The target was a DUF371 domain-containing protein with this sequence: MTITEVIHCHGHQYVLATHKTTFEVTTEPSLTLQGDCIIGVGADRAGPDLSSEFKRALATDGAVLITTLACDGISVVVRSRGGSGLDLSHQTDLVWRRSPFTCSRTIGVYADHVARTLPRDLIASLQNGAPLEVTLTVLSAVEAVSQSLPS

The starting binder was a 90-residue minibinder: NLADSGLSEEERKRVSRELKKAVLAFAPFEEFFKYFNILFPKAGEKIGRKDYDYYMSNIKNGEDPLSYLEGYSDEEFYDFIQEIAEAMAR

A model of the two together, with the target as the first chain:
Amino acid sequence: MTITEVIHCHGHQYVLATHKTTFEVTTEPSLTLQGDCIIGVGADRAGPDLSSEFKRALATDGAVLITTLACDGISVVVRSRGGSGLDLSHQTDLVWRRSPFTCSRTIGVYADHVARTLPRDLIASLQNGAPLEVTLTVLSAVEAVSQSLPS
Amino acid sequence: NLADSGLSEEERKRVSRELKKAVLAFAPFEEFFKYFNILFPKAGEKIGRKDYDYYMSNIKNGEDPLSYLEGYSDEEFYDFIQEIAEAMAR
């Protein structure tokens, strides 16, 4: 069973996307240059706002999270994992991590992209404040194998 | 930034290796904190004994989520701890 959520946000002139181990989307309306993991601001939803069904599916060992970042006709797919330690309780921020570290912000672990690895054409569009659509799809381990997704 | 402890690169590497040893040995909070606070003073103000003890107890009793750290290079371990420190400072 797959479960999909969509978050709408936008870039910001201060997006750097230089962080080596994460990227982040926030409901807050702006960022400073110190927020070098943040790629999207003004998000219409944070973790608590996602459906209970989505959160339960994601918080299962073996779950796969596919995140599609779409902006100005550029699309990037980020593959990551869920896991039983995720609670998606942070009121404003969602973070994808290369590592398995889990806190209230964490939505995906072992991500195959972080801020500094995202395509620079995507980042340039985000620096102009363009809309960003974040599509989140949770797959069970069985569905991930059927779709030839790495786990 | 959060990693500006005033240490030379060699001192940072040495302290980071000591912290890794302490974490992998399930050291008491005081030993962990000694090294963590040297690397990340701002995050050190926010980390508590109860949180540390909770995580270490859970690691000992279940799947060890820190077993993956045994395979990290020193640089990978530092990047990981910096990520945690940044999360705590926010």
């Amino acid at each position: 069973m797959t479960i999909t959520e969509v978050i709408h946000c936008h870039g910001h002139q201060y997006v750097l996307a230089t962080h080596k181990t994460t990227f982040e989307v926030t409901t807050e309306p702006s960022l400073t240059l110190q927020g070098d993991c943040i790629i999207g601001v003004g998000a219409d939803r944070a973790g608590p706002d996602l459906s209970s069904e989505f959160k339960r599916a994601l918080a299962t060992d073996g779950a796969v999270l596919i995140t599609t970042l779409a902006c100005d006709g550029i699309s990037v797919v980020v593959r990551s994992r869920g896991g039983s330690g995720l609670d998606l309780s942070h009121q404003t921020d969602l973070v994808w991590r290369r590592s398995p570290f889990t806190c209230s912000r964490t939505i995906g672990v072992y991500a195959d992209h972080v801020a500094r690895t995202l395509p620079r054409d995507l980042i340039a569009s985000l620096q102009n404040g363009a809309p960003l659509e974040v599509t989140l799809t949770v797959l069970s381990a069985v569905e991930a194998v059927s779709q030839s997704l790495p786990s | 930034n959060l990693a500006d402890s005033g240490l030379s690169e060699e001192e940072r590497k040495r302290v980071s290796r000591e912290l890794k040893k302490a974490v992998l040995a399930f050291a008491p909070f005081e030993e962990f904190f000694k090294y963590f606070n040297i690397l990340f003073p701002k995050a050190g103000e926010k980390i508590g004994r109860k949180d540390y003890d909770y995580y270490m107890s859970n690691i000992k009793n279940g799947e060890d989520p820190l077993s993956y750290l045994e395979g990290y290079s020193d640089e990978e371990f530092y990047d990981f701890i910096q990520e945690i420190a940044e999360a705590m400072a926010r």

All structures and binding effects described here were predicted by computation, and none was measured in the laboratory.

The site combined a nonpolar patch, formed by target loop residues P100 and F101, with polar and charged groups, including target H19, K20, T21, E24, D93, R97, S99 and R105. The binder met it mainly through helix 5. Binder F80, I84 and A87 lay against target S99 or F101, while binder D79, E83, E86 and the terminal R90 made salt bridges or hydrogen bonds. From helix 4, binder Y68 rested on target P100. Each design changed the best binder so far, called the baseline, and was compared with it.

E83→S, in helix 5, was predicted to weaken binding greatly. The glutamate had formed a salt bridge with target R97, hydrogen-bonded to target T21 and S99, and lain against target T22. With serine, the binder could not be placed reliably, probably because a short, neutral side chain could not span these partners. E83 stayed.

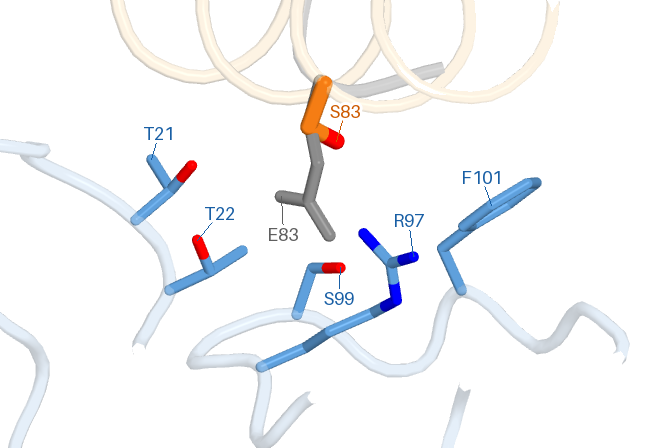
E83→S near target T21, T22, R97, S99 and F101, overlaid on the earlier pose, with the old side chain gray, the new one orange and target residues blue. Dashes in these pictures mark polar contacts in a single prediction; the description keeps to bonds found in a majority of the models.

D64→I, in a binder loop, was predicted to strengthen binding. Aspartate had made no lasting contact with the target, whereas isoleucine settled against target P100. A branched hydrocarbon plausibly suited the nonpolar proline ring better than a carboxylate did. This design became the baseline.

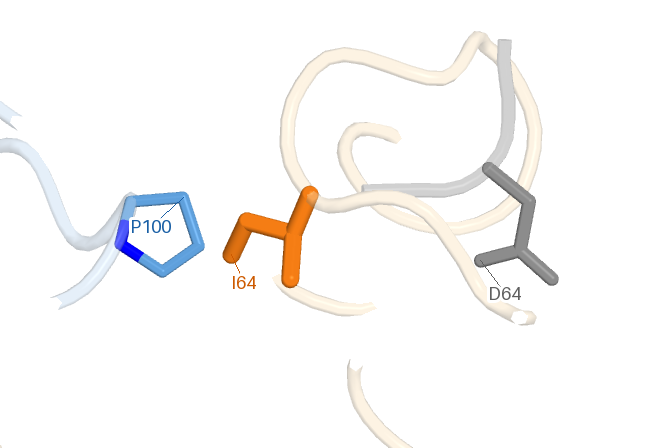
D64→I beside target P100, with the old binder overlaid on the new pose.

With Y68→K, predicted binding was much weaker. The tyrosine in helix 4 had leaned on target P100 and Y110, and the lysine variant had no dependable bound arrangement. Placing a charge against those rings was a likely cost, and the substitution was dropped.

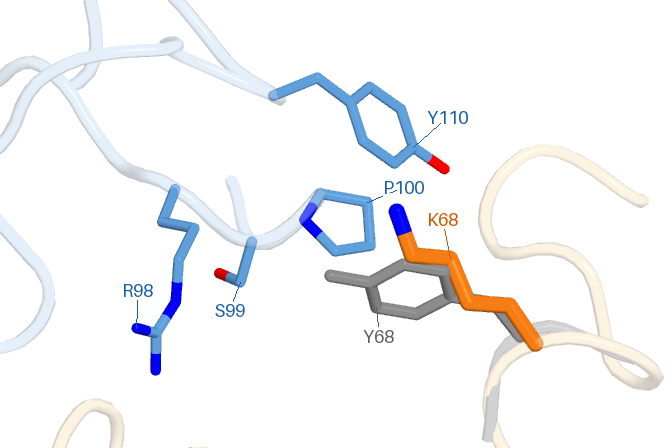
Y68→K near target R98, S99, P100 and Y110, overlaid on the earlier pose.

I84→L was predicted to impair binding severely. Isoleucine had pressed against target F101 from helix 5, but with leucine the binder's position became uncertain. The two side chains have the same size and differ in branching, which suggests that shape mattered here as well as hydrophobicity. Isoleucine was retained.

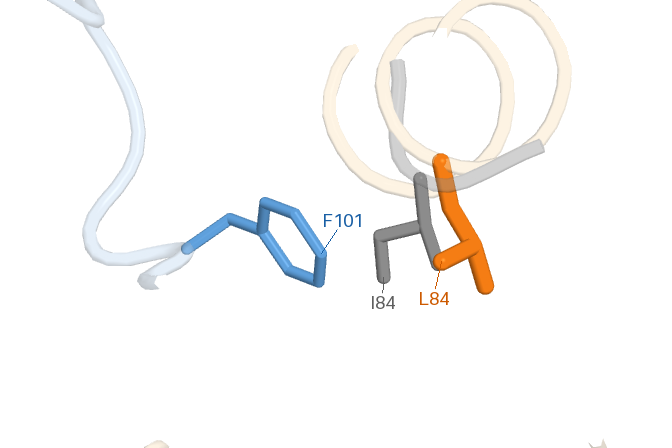
I84→L beside target F101.

Predicted binding was stronger after E63→Q. This loop glutamate had sat close to another negative charge, target D61. Glutamine only brushed target G85, P100 and T102, so the benefit probably came more from relieving repulsion than from new packing. Q63 joined I64 in the baseline.

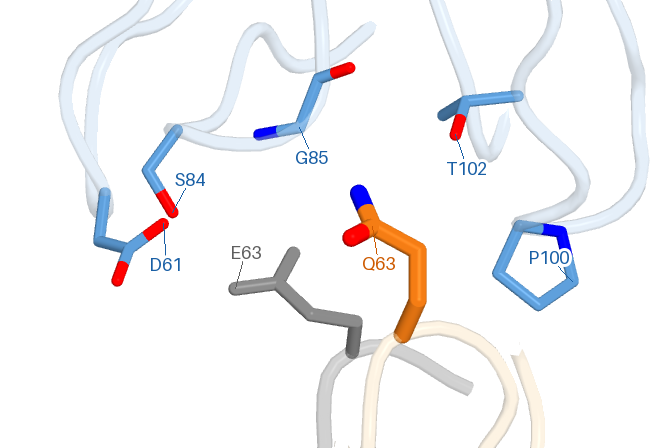
E63→Q among target D61, S84, G85, P100 and T102.

R90→E, at the binder's C terminus, was predicted to weaken binding sharply. Arginine had formed salt bridges with target E24 and D93, despite lying against the like-charged target R105. Glutamate paired with R105 instead, which apparently fell well short of replacing the acidic partners. The baseline kept R90.

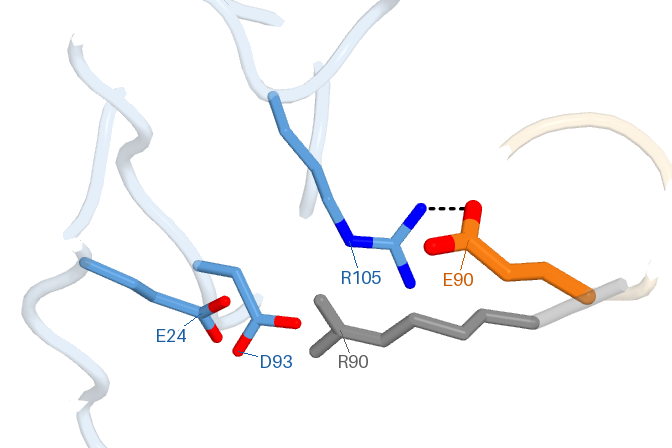
R90→E with target E24, D93 and R105.

For E83→R, predicted binding was far weaker, and the baseline stood. No convincing bound structure emerged to replace the glutamate's network with target T21, T22, R97 and S99. Arginine would have brought a positive charge toward target R97. Taken with the serine result, this suggested that the position needed an acid, and that a long side chain alone was insufficient.

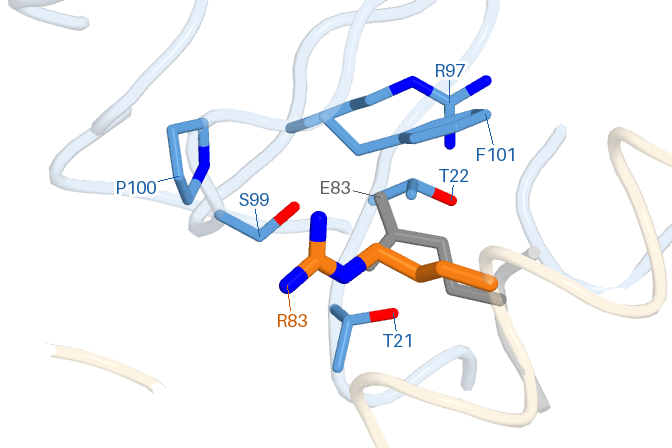
E83→R near target T21, T22, R97 and S99 to F101, overlaid on the earlier pose.

Y68→V was predicted to improve binding. Valine kept the contact with target P100 while giving up the tyrosine's packing against target Y110. Elsewhere, binder F80 gained contact with target F101, and binder D79 and E83 with target T21, while packing was lost between binder I64 and target P100 and between binder E83 and target R97. A smaller side chain that, unlike lysine, was nonpolar may have let helix 5 seat more favorably. V68 was carried forward.

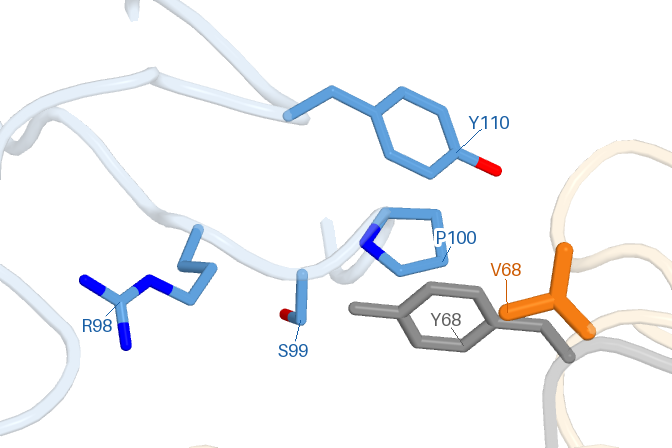
Y68→V with target R98, S99, P100 and Y110.

D51→A, in helix 3, gave stronger predicted binding and entered the baseline. Neither side chain touched the target consistently. Elsewhere, binder Y54 replaced binder Y55 against target F101, binder Q82 gained a hydrogen bond to target K20, binder E83 shifted its packing from target T21 to R97, and binder P65 left target P100. Alanine favors helices more than aspartate does, so an indirect effect through helix 3 was plausible.

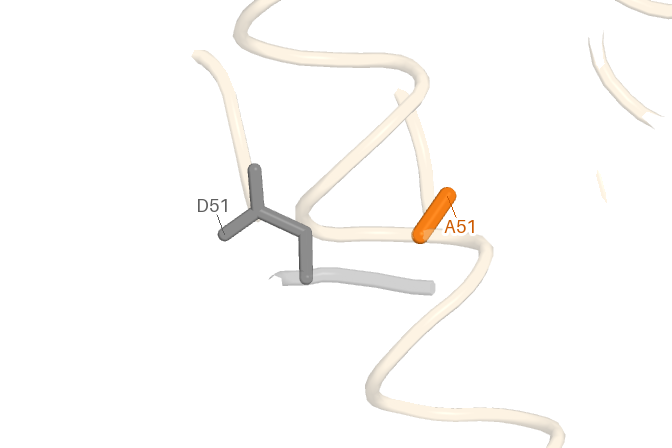
D51→A, with the old binder overlaid on the new pose and no target residue near enough to draw.

F26→G left predicted binding about the same. This binder loop position had no persistent contact with the target before or after the ring was removed, consistent with its distance from the site. The substitution was not adopted.

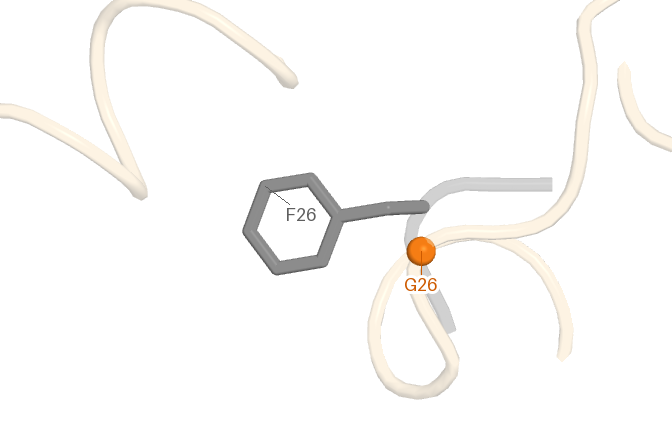
F26→G, with no target residue close enough to show.

F80→L was predicted to impair binding. From helix 5, phenylalanine had covered target S99, P100 and F101, whereas leucine merely grazed S99 and F101. The broad aromatic ring seemed to fit this stretch of loop better than a smaller aliphatic group, and F80 remained.

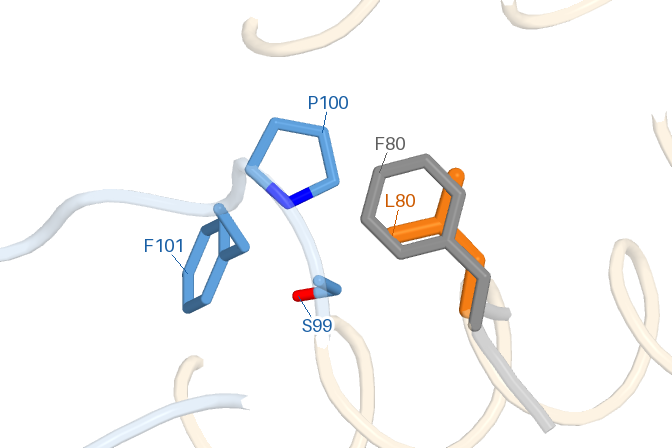
F80→L against target S99, P100 and F101.

Restoring tyrosine with V68→Y made predicted binding weaker. Valine by now made only glancing contact with target Y110, and tyrosine lay against both target P100 and Y110. However, binder Q63 lost a hydrogen bond to target S84. The larger ring may have gained local contact at the expense of the fit nearby, so the baseline kept valine.

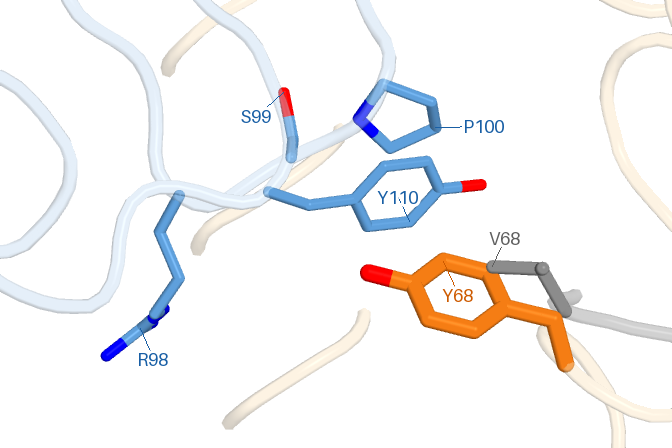
V68→Y with target R98, S99, P100 and Y110.

D79→H, in helix 5, was predicted to weaken binding greatly. Histidine touched target K20 and T21 but lacked the aspartate's salt bridge to K20. The hydrogen bond from binder Q82 to that lysine also disappeared, although binder I64 regained contact with target P100. Charge pairing appeared to matter more here than added packing, and D79 stayed.

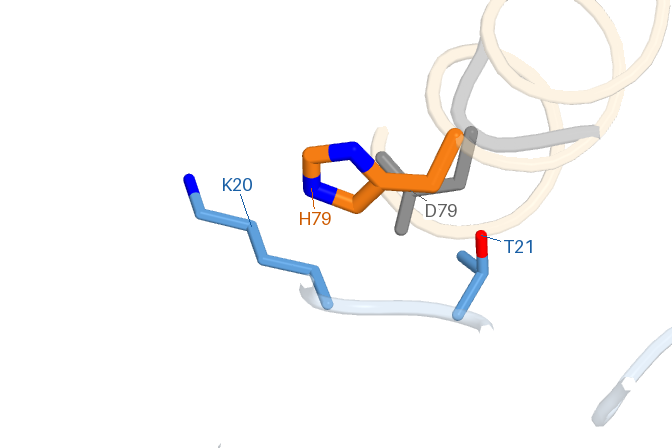
D79→H beside target K20 and T21.

With E75→I, predicted binding was essentially unchanged. Neither residue at this helix 5 position engaged the target steadily. Binder D79 gained a salt bridge with target R98, but no clear benefit followed, and the baseline was kept.

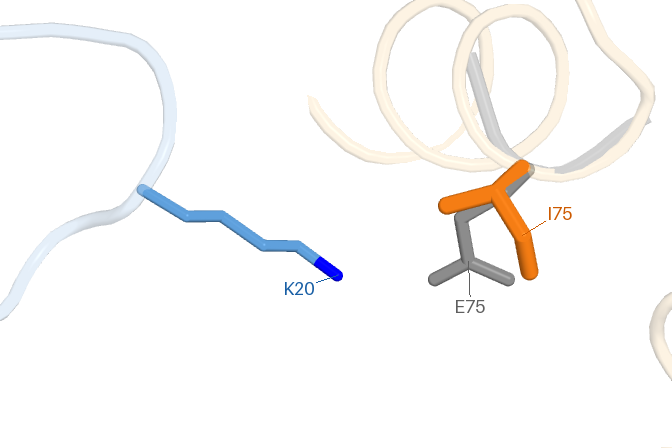
E75→I with target K20.

A87→D made little difference to predicted binding. Alanine had rested on target F101. Aspartate kept that contact, reached target C103 and formed salt bridges with target R97 and R105. Meanwhile, target K20 lost its packing with binder D79 and its hydrogen bond with binder Q82, and binder M88 came away from target F101. These losses, perhaps with the cost of stripping water from a carboxylate, may have offset the gains. A87 was retained.

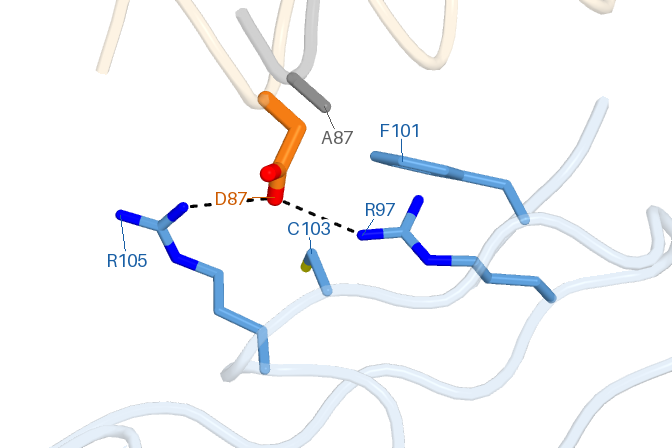
A87→D among target R97, F101, C103 and R105.

R90→Q was predicted to impair binding severely and was set aside. Glutamine hydrogen-bonded to target R105, but the salt bridges to target E24 and D93 were gone. Both neutral and acidic replacements had thus removed the like-charge pairing with R105 and still fared poorly, implying that attraction to the target's acids outweighed it.

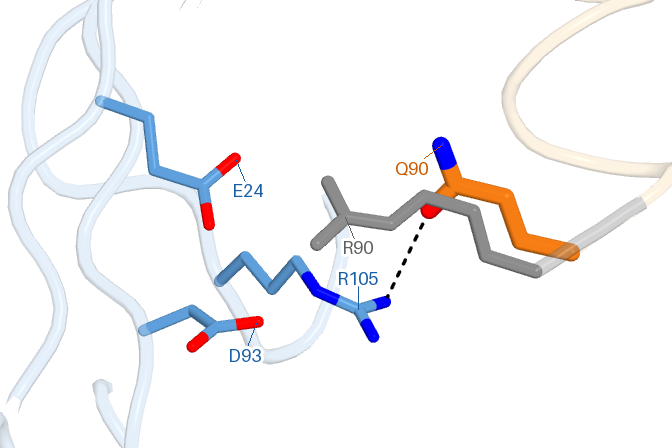
R90→Q with target E24, D93 and R105.

Y55→L, in helix 3, was predicted to strengthen binding, and this design became the baseline. Tyrosine no longer held a stable contact with the target at this stage, and leucine made none either. The contacts did not explain the gain.

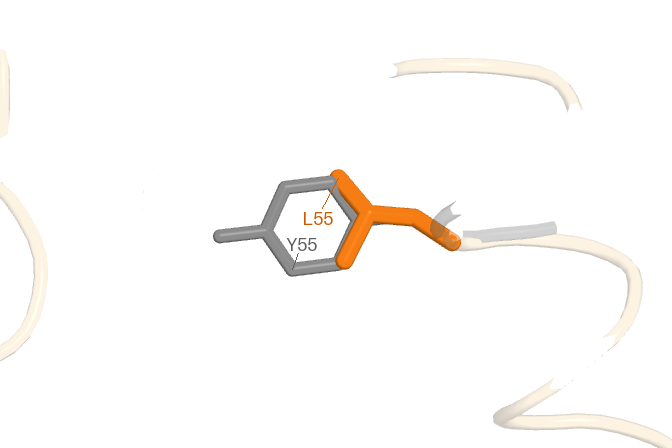
Y55→L, with no target residue within drawing range.

After Y54→P, predicted binding was much as before. Tyrosine had lain against target F101 and hydrogen-bonded to target T102, including its backbone, while proline kept only the F101 contact. Binder N58 took up a hydrogen bond to the T102 backbone, and binder N58 and I64 both met F101. This may have compensated for the missing tyrosine and for the packing lost between binder F80 and target P100 and between binder A87 and target F101. The baseline kept Y54.

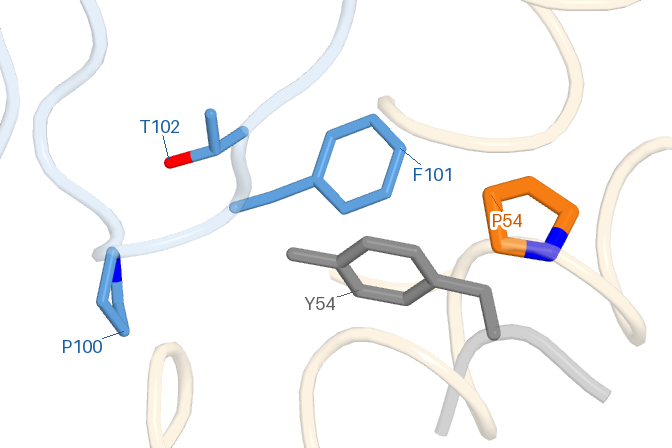
Y54→P near target P100, F101 and T102.

The best design overall carried D51→A + Y55→L + E63→Q + D64→I + Y68→V. Its predicted binding was far stronger than that of the starting binder, and its interface was modelled with confidence.

Its sequence was: NLADSGLSEEERKRVSRELKKAVLAFAPFEEFFKYFNILFPKAGEKIGRKAYDYLMSNIKNGQIPLSVLEGYSDEEFYDFIQEIAEAMAR

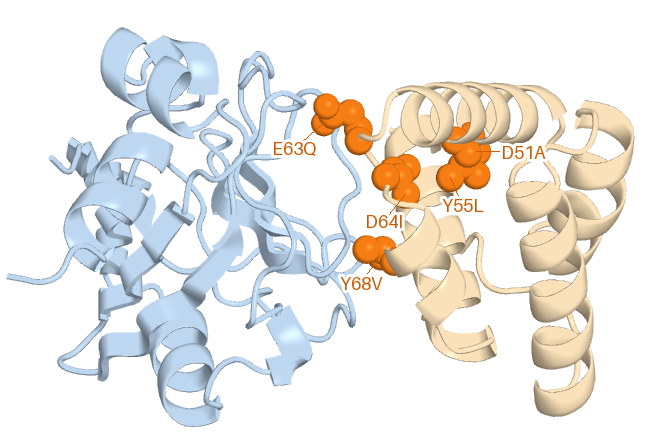
The whole final complex, with the target pale blue, the binder pale orange and side chains that differ from the start shown as orange spheres.

For this target, the predictions favored a binder whose helix 5 and terminus matched the site's charges: D79 for target K20 and R98, E83 for target R97 and the hydroxyls of T21 and S99, and R90 for target E24 and D93. Around target F101 they favored closely fitted nonpolar side chains, particularly aromatic F80 and β-branched I84, accompanied by binder A87 and M88. Binder Y54, Q82 and E86 added hydrogen bonds, although Y54 proved replaceable and the other two were not varied.

Elsewhere on the binder, the predictions preferred neutral, polar glutamine at 63, hydrophobic isoleucine at 64 and compact valine at 68, along with alanine at 51 and leucine at 55 away from direct contact. They argued against removing or reversing the charges at 79, 83 and 90, placing lysine at 68, setting an acid beside target D61, and treating leucine as an equivalent of F80 or I84.